# Shaping a nanobody against ribosomal protein L29

The starting design is a nanobody that lies along the C-terminal helix of its target, 50S ribosomal protein L29 from Bdellovibrionota.

Target sequence: MEDAKYLSKEDKAKMEALKKELEVLKAEHKDFAKNKGGLTPEQRETWRVNSQRTNQVHIEIKDLRHKNILEAGK

Starting nanobody: QVQLQESGGGLVQAGGSLRLSCAASGTRKGPHTFGWYRQAPGKERELVAGIIPSMTPPYADSVKSRFTISRDNAKNTVYLQMNSLKPEDTAVYYCAAPQSTADPAHYWGQGTQVTVSS

Predicted complex (target, then binder):
Amino acid sequence: MEDAKYLSKEDKAKMEALKKELEVLKAEHKDFAKNKGGLTPEQRETWRVNSQRTNQVHIEIKDLRHKNILEAGK
Amino acid sequence: QVQLQESGGGLVQAGGSLRLSCAASGTRKGPHTFGWYRQAPGKERELVAGIIPSMTPPYADSVKSRFTISRDNAKNTVYLQMNSLKPEDTAVYYCAAPQSTADPAHYWGQGTQVTVSS
């Protein structure tokens, strides 16, 4: 992983897990978006939670990329 | 362009304390992430401490619990509080900020000398 080259083993594993989770979240978002007019209240709440988590995952990936760049500057 | 200016270095006895400052200018919000690095004569530069908004600050093992990184966003300034200083901490200390999330390039300060006498 080019964007994790200098990270510790622990942080590399975290980055990989976040990227895998993002793939799942993207697939779930696509499914909700296909049927947005037909969602139940429960499904609409799940989509809202999915969107919040997606934003947080992007933040965590961005921060790990910055940490990787700090480690590269050694 | 981001400009970084270190200050607070000097000569101090072992066991003493110093606080380094790094003032950032050239942008309205300042850099997202900062690092303090040090380089002693004949040694490779090493990351001492980093500050990244959503993460616990990483520290080099050799300075853990003795050094604390912090920031004042209103002043666009990052600090390195150095306590229980040892002769092995003698180095030029540099403030740096990554230019992006993809490119390993940094904006670098000019450095400030810290000398710890025994």
């Amino acid at each position: 992983m080019e964007d994790a080259k200098y990270l510790s083993k622990e942080d590399k594993a975290k980055m990989e897990a976040l990227k895998k989770e993002l793939e799942v979240l993207k697939a779930e978002h696509k499914d909700f978006a296909k049927n947005k007019g037909g969602l139940t209240p429960e499904q609409r709440e799940t989509w809202r939670v999915n969107s919040q988590r997606t934003n947080q995952v992007h933040i965590e990936i961005k921060d790990l990329r910055h940490k990787n760049i700090l480690e590269a500057g050694k | 362009q981001v400009q970084l200016q270190e200050s607070g270095g000097g000569l101090v006895q072992a066991g003493g304390s110093l606080r380094l400052s790094c003032a950032a200018s050239g942008t309205r919000k300042g850099p997202h992430t900062f690092g303090w690095y040090r380089q002693a004569p004949g040694k490779e530069r090493e990351l001492v401490a980093g500050i990244i908004p959503s993460m616990t600050p990483p520290y080099a093992d050799s300075v853990k619990s003795r050094f604390t990184i912090s920031r004042d966003n209103a002043k666009n300034t990052v600090y390195l509080q150095m306590n229980s200083l040892k002769p092995e901490d003698t180095a030029v200390y540099y403030c740096a900020a990554p230019q992006s999330t993809a490119d390993p390039a940094h904006y670098w300060g000019q450095g400030t000398q810290v000398t710890v006498s025994s």

Numbering runs sequentially along each chain rather than by an antibody scheme. Every structure and binding outcome here is a computed prediction, and none is measured.

The nanobody's CDR1 hydrogen-bonds to the target's Asp63 and His66. CDR2 covers target Asp63, Leu64, Lys67 and Leu70, while CDR3 lies over Arg65, His66, Ile69 and Leu70. The nanobody's framework residues Tyr37 and Arg45 hydrogen-bond to the backbone near the helix's end.

Each step mutates the incumbent, the best design so far. Mutated residues always belong to the nanobody, and the residues they touch belong to the target.

## 1. Gly50→Ala + Pro98→Trp + Pro104→Val

In CDR2, Gly50 grazes Leu70. In CDR3, Pro98 rests on Ile69 and Leu70, and Pro104 brushes Ile69 and Ala72. Which is predicted to bind more tightly, variant or incumbent?

The incumbent, by far. The variant finds no reliable placement. Tryptophan may be too bulky here, or losing two prolines may loosen CDR3.

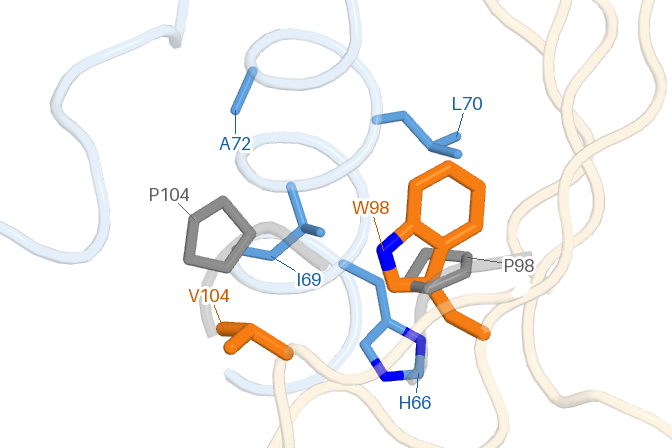
Pro98→Trp + Pro104→Val overlaid on the earlier pose near His66, Ile69, Leu70 and Ala72, with old side chains gray, new ones orange and target residues blue. The close-ups each come from a single predicted structure, whose polar contacts are dashed; the discussion ignores those that don't recur across predictions.

## 2. Ile52→Pro

Ile52, in CDR2, lies against Asp63, Lys67 and Leu70. Is the target predicted to be bound less tightly after this mutation?

Yes, less tightly, and the pose becomes uncertain. Proline probably covers less of the helix and may distort the loop.

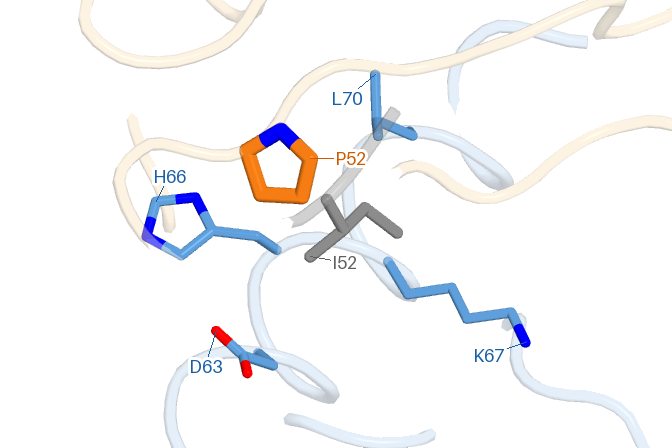
Ile52→Pro beside target Asp63, His66, Lys67 and Leu70.

## 3. Pro98→Leu + Ser100→Lys + His106→Leu

All are in CDR3: Pro98 sits on Ile69 and Leu70, Ser100 skims Ile69, and His106 leans on it. How would you characterise the predicted effect on binding?

Favorable: binding improves, and this variant becomes the incumbent. Leu98 adds His66 to its partners, Lys100 lies against Lys62, and Leu106 spans Ile69, Gly73 and Lys74, although the nanobody's Thr101 stops packing on Arg65 and His66. Better burial of the nonpolar patch is a plausible reason, but no single mutation can take the credit.

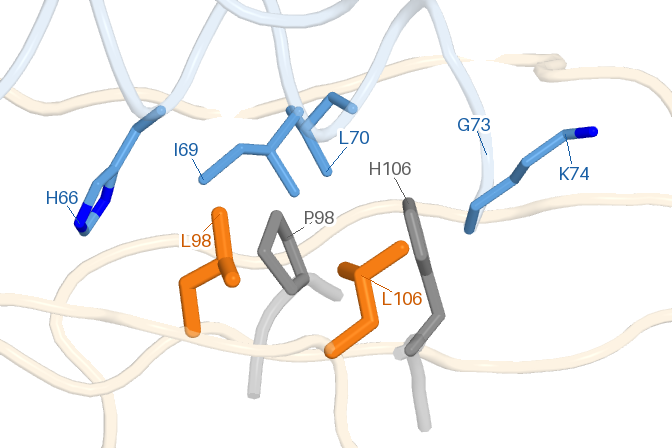
Pro98→Leu + His106→Leu with target His66, Ile69, Leu70, Gly73 and Lys74.

## 4. Leu106→Gln

Leu106 covers Ile69, Gly73 and Lys74. True or false: glutamine here is predicted to favor binding?

True, and Gln106 is carried forward. It only grazes Ile69, Leu70 and Gly73, but the nanobody's Arg45 now hydrogen-bonds to the Gly73 backbone and meets Lys74, and its Pro58 settles on Lys67. The benefit seems indirect: glutamine may let the framework seat better.

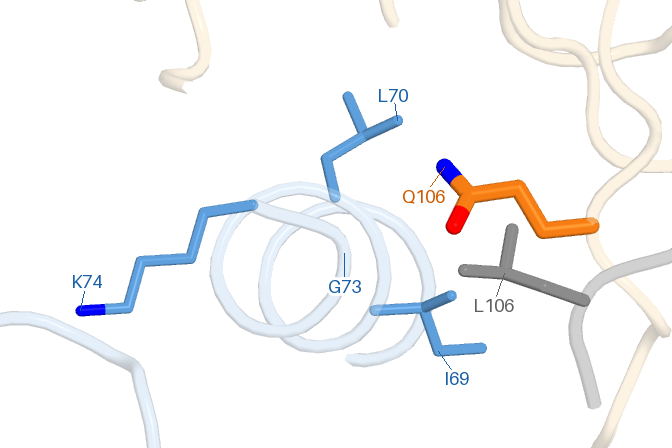
Leu106→Gln near target Ile69, Leu70, Gly73 and Lys74.

## 5. Ile52→Asn + Met55→Arg + Pro104→Asn

Ile52 contacts Asp63, Lys67 and Leu70; its CDR2 neighbor Met55 contacts Asp63, Leu64 and Lys67; and Pro104 now rests on His66 and Ile69. What is the predicted binding outcome?

A large reduction, with no dependable pose. Three nonpolar contacts are traded for polar groups, which cost more to bury, and arginine may also be repelled by Lys67.

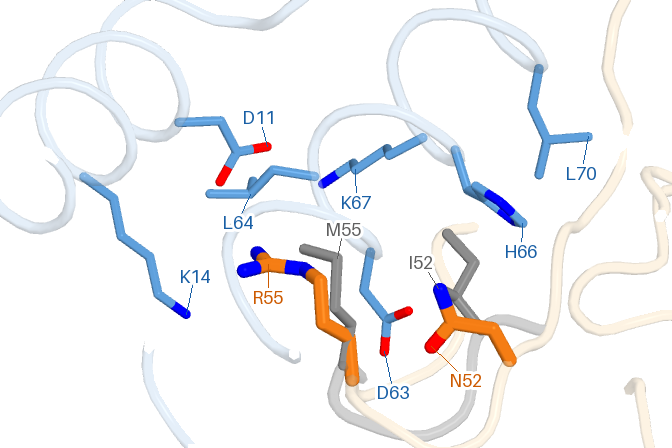
Ile52→Asn + Met55→Arg overlaid on the earlier pose, with target residues including Asp63, Leu64, Lys67 and Leu70.

## 6. Phe34→Tyr + Leu98→Val + Pro104→Lys

Phe34, in CDR1, just reaches Leu70, while Leu98 and Pro104 both lie on His66 and Ile69. How does this variant stack up against the incumbent on predicted binding?

Roughly level, so the incumbent stays. Tyr34 remains peripheral, Val98 keeps leucine's partners, and Lys104 only brushes Ile69. Some contacts lapse elsewhere, including Thr101's backbone hydrogen bond to target His66, at no evident net cost. Valine probably preserves the nonpolar packing that matters.

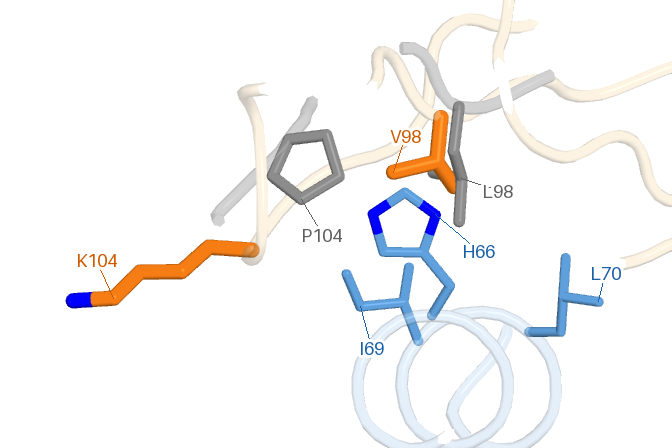
Leu98→Val + Pro104→Lys against target His66, Ile69 and Leu70.

## 7. Phe34→Tyr + Ile52→Phe + Thr101→Asp

Phe34 grazes Leu70, Ile52 sits on Asp63, Lys67 and Leu70, and Thr101 in CDR3 has that backbone hydrogen bond to His66. Which is predicted to bind more tightly, variant or incumbent?

The variant, and all its mutations are kept. Phe52 retains isoleucine's partners and adds His66. Asp101 lies against Lys62 and forms a salt bridge with Arg65, while Tyr34 still hardly touches Leu70. The nanobody's Ser54 trades a hydrogen bond to Asp63 for one to Gln56. The broader ring and complementary charge are likely contributors, though neither is tested alone.

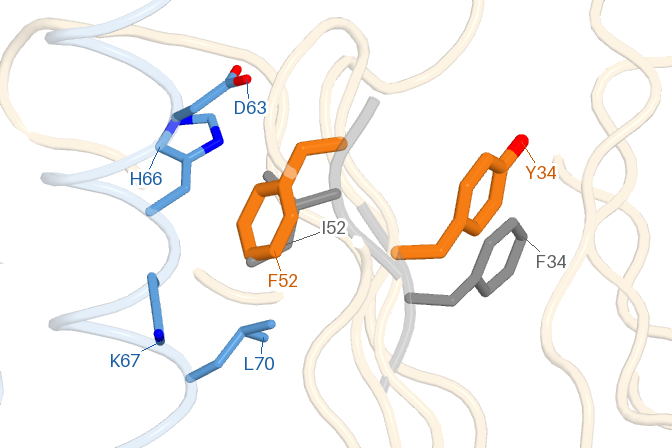
Ile52→Phe + Phe34→Tyr with target Asp63, His66, Lys67 and Leu70.

## 8. His32→Asp + Thr33→His + Pro53→Lys

In CDR1, His32 rests on Lys62 and His66 and hydrogen-bonds to Asp63, while Thr33 hydrogen-bonds to His66 and touches Leu70. Pro53 in CDR2 skims Ile59 and Asp63. Is the target predicted to be bound less tightly?

Yes, much less tightly. Asp32 forms a salt bridge with Lys62, and His33 hydrogen-bonds to Asp63 and His66 but leaves Leu70. Lys53 makes a backbone hydrogen bond to Asp63 yet brings positive charge close to Lys62. Repulsion and lost packing may outweigh the new bonds.

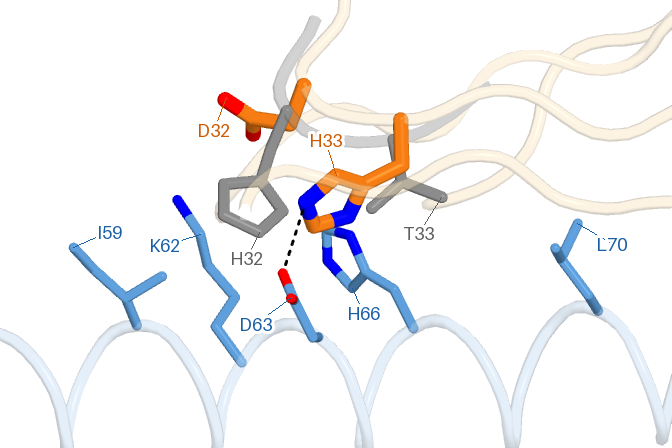
His32→Asp + Thr33→His among target Ile59, Lys62, Asp63, His66 and Leu70.

## 9. Asp101→Gly + Pro104→Val + Gln106→Met

Asp101 pairs with Arg65 and touches Lys62, while Pro104 and Gln106 both rest on Ile69. How would you characterise the predicted effect?

Unfavorable: binding suffers. Val104 adds His66 and Met106 adds Leu70, but Gly101 holds no lasting contact, and the nanobody's Gln99 and Lys100 lose backbone hydrogen bonds to Lys62 and His66. The extra packing apparently cannot replace these polar anchors.

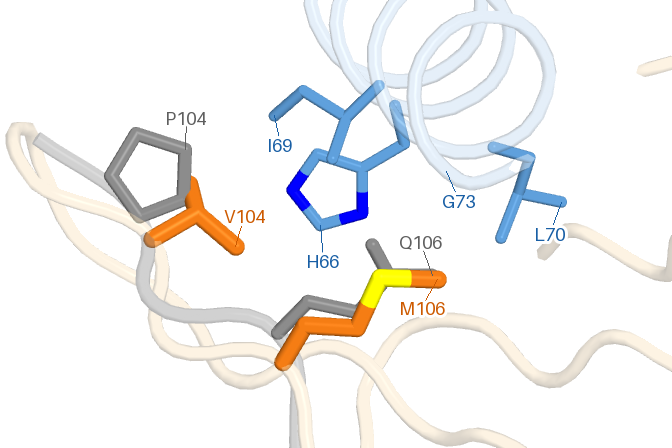
Pro104→Val + Gln106→Met beside target His66, Ile69, Leu70 and Gly73.

## 10. His32→Tyr + Ser54→Asn + Gln99→Asn

His32 hydrogen-bonds to Asp63, Ser54 in CDR2 to Gln56 and Asp63, and Gln99 in CDR3 to Lys62, the last two bonds involving backbone. True or false: these mutations are predicted to favor binding?

False; they strongly disfavor it. Tyr32 lies on Lys62 and His66 without bonding to Asp63. Asn54 keeps the backbone bond and meets Ile59 but loses Gln56, and Asn99 merely brushes His66. The salt bridge from Asp101 to target Arg65 also goes, suggesting that this polar network depends on precise geometry.

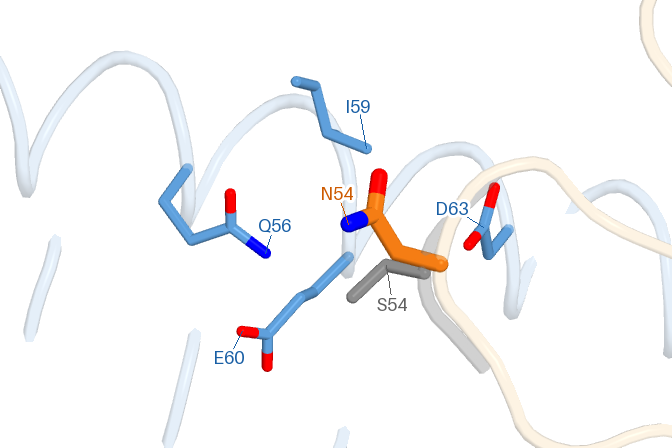
Ser54→Asn near target Gln56, Ile59, Glu60 and Asp63.

## 11. His32→Tyr + Phe52→Gln + Pro53→Thr

His32 bonds to Asp63, Phe52 covers Asp63, His66, Lys67 and Leu70, and Pro53 skims Ile59 and Asp63. What is the predicted binding outcome?

A steep reduction, and the nanobody cannot be placed with confidence. Losing the phenyl ring is one plausible cause, though Tyr32 also features in the previous setback.

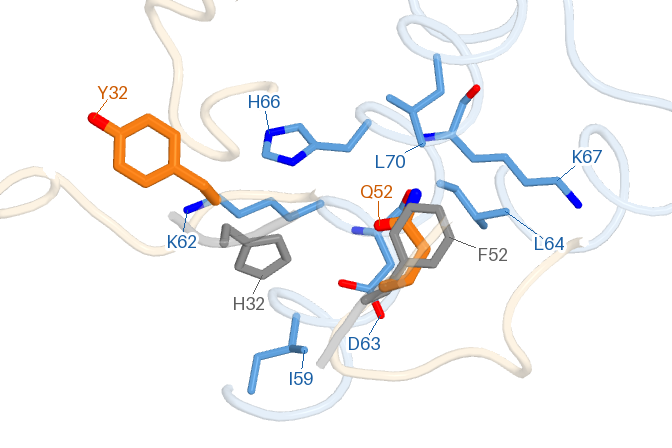
His32→Tyr + Phe52→Gln overlaid on the earlier pose, with target residues including Lys62, Asp63, His66 and Leu70.

## 12. Pro53→Ser + Pro58→Ser + Leu98→Ile

Pro53 makes only glancing contact, Pro58 in CDR2 leans on Lys67, and Leu98 covers His66, Ile69 and Leu70. How does this variant stack up on predicted binding?

Far behind the incumbent. Ile98 keeps leucine's partners, but both serines only skim the target. The nanobody's His32 loses its bond to Asp63, and its Ser54 leaves Gln56 and bonds differently to Asp63. The prolines may have been holding CDR2 in shape.

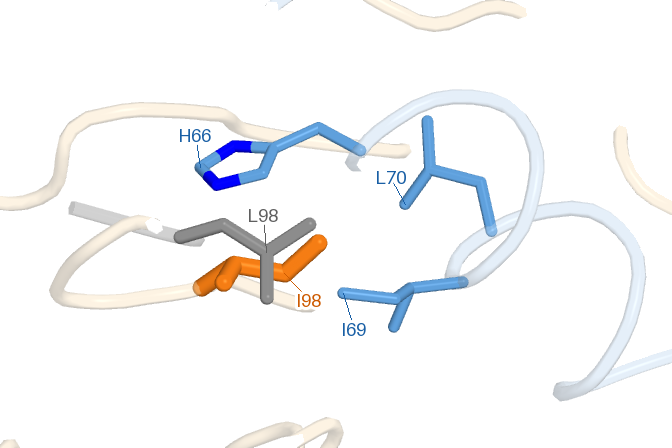
Leu98→Ile against target His66, Ile69 and Leu70.

## 13. His32→Ser + Phe52→Tyr + Leu98→Glu

His32, Phe52 and Leu98 converge on His66 from the three CDRs, and the last two share Leu70. Which is predicted to bind more tightly, variant or incumbent?

The incumbent, by a wide margin; no convincing complex emerges. Glutamate would put a charge against Ile69 and Leu70, and serine would cover less than histidine. The effect of tyrosine's hydroxyl cannot be separated out.

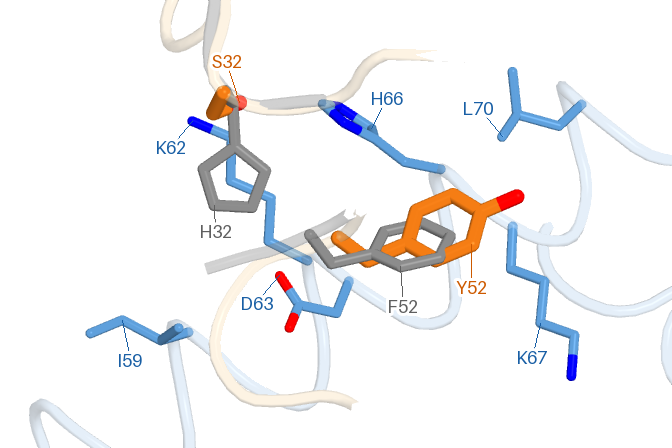
His32→Ser + Phe52→Tyr overlaid on the earlier pose, with target residues including Lys62, Asp63, His66 and Lys67.

## 14. Gly50→Leu + Ser54→Arg + Leu98→Thr

Gly50 grazes Leu70, Ser54 bonds to Gln56 and Asp63, and Leu98 covers His66, Ile69 and Leu70. Is the target predicted to be bound less tightly?

Yes, far less tightly, with the pose unresolved. Larger side chains at 50 and 54 may not fit, and threonine offers less nonpolar surface at 98.

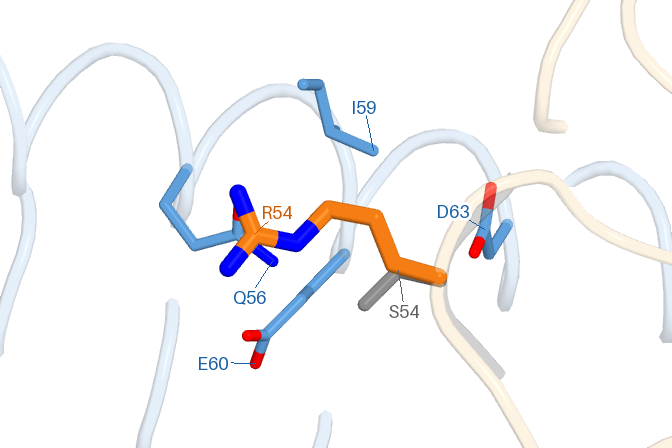
Ser54→Arg overlaid on the earlier pose near target Gln56, Ile59, Glu60 and Asp63.

## 15. Thr33→Asn + Ser54→Val + Leu98→Glu

Thr33 bonds to His66 and touches Leu70, Ser54 bonds to Gln56 and Asp63, and Leu98 sits on the nonpolar patch. How would you characterise the predicted effect?

Strongly unfavorable, leaving no trustworthy pose. Valine lacks serine's hydroxyl, and glutamate again faces nonpolar residues; either could contribute.

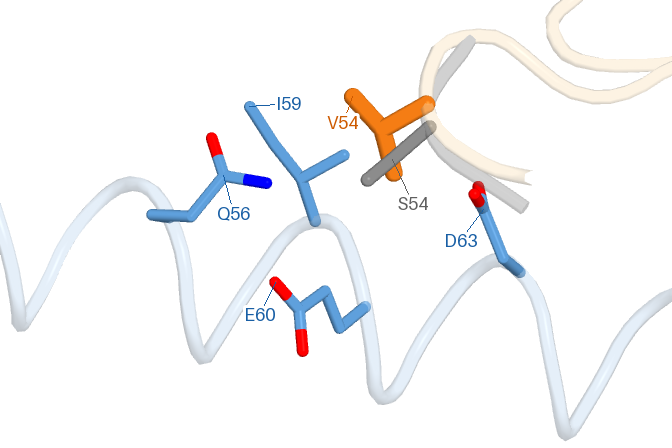
Ser54→Val overlaid on the earlier pose beside target Gln56, Ile59, Glu60 and Asp63.

## 16. Phe52→His + Ser54→Val + Gln106→Ala

Phe52 spans the helix from Asp63 to Leu70, Ser54 bonds to Gln56 and Asp63, and Gln106 rests on Ile69. True or false: these mutations are predicted to favor binding?

False; they disfavor it greatly, and the placement is again uncertain. Histidine's smaller, more polar ring may fill the site poorly, although its companions could share the blame.

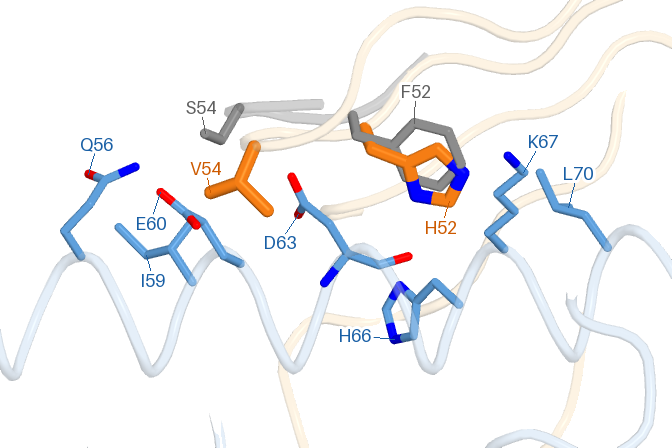
Phe52→His + Ser54→Val overlaid on the earlier pose, with target residues including Gln56, Asp63, His66 and Leu70.

## What this target wants

The best design is the one from step 7, carrying Phe34→Tyr + Ile52→Phe + Pro98→Leu + Ser100→Lys + Thr101→Asp + His106→Gln. It is predicted to bind far better than the start, with a confidently modelled interface.

Final nanobody: QVQLQESGGGLVQAGGSLRLSCAASGTRKGPHTYGWYRQAPGKERELVAGIFPSMTPPYADSVKSRFTISRDNAKNTVYLQMNSLKPEDTAVYYCAALQKDADPAQYWGQGTQVTVSS

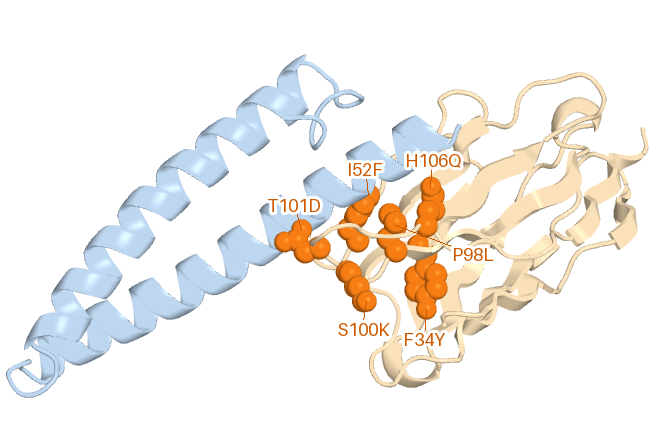
The final complex, with the target pale blue, the nanobody pale orange and side chains that differ from the start as orange spheres.

The predictions favor nonpolar cover for the target's His66, Lys67, Ile69 and Leu70. On the nanobody, that means phenylalanine at 52, leucine or perhaps valine at 98, and Met55 reaching toward target Leu64.

Around that core they favor well-placed polar groups: His32 for target Asp63, Thr33 for His66, Ser54 for Gln56, and an acidic residue at 101 for Arg65. Framework Tyr37 and Arg45 hold the backbone at the helix's end, and glutamine outdoes leucine at 106 despite touching less.

The predictions discourage proline at 52. More tentatively, since these mutations come in groups, they argue against polar residues at 52 or 98, tryptophan at 98, anything larger than glycine at 50, positive charge at 53, and replacing His32, Ser54 or the CDR2 prolines.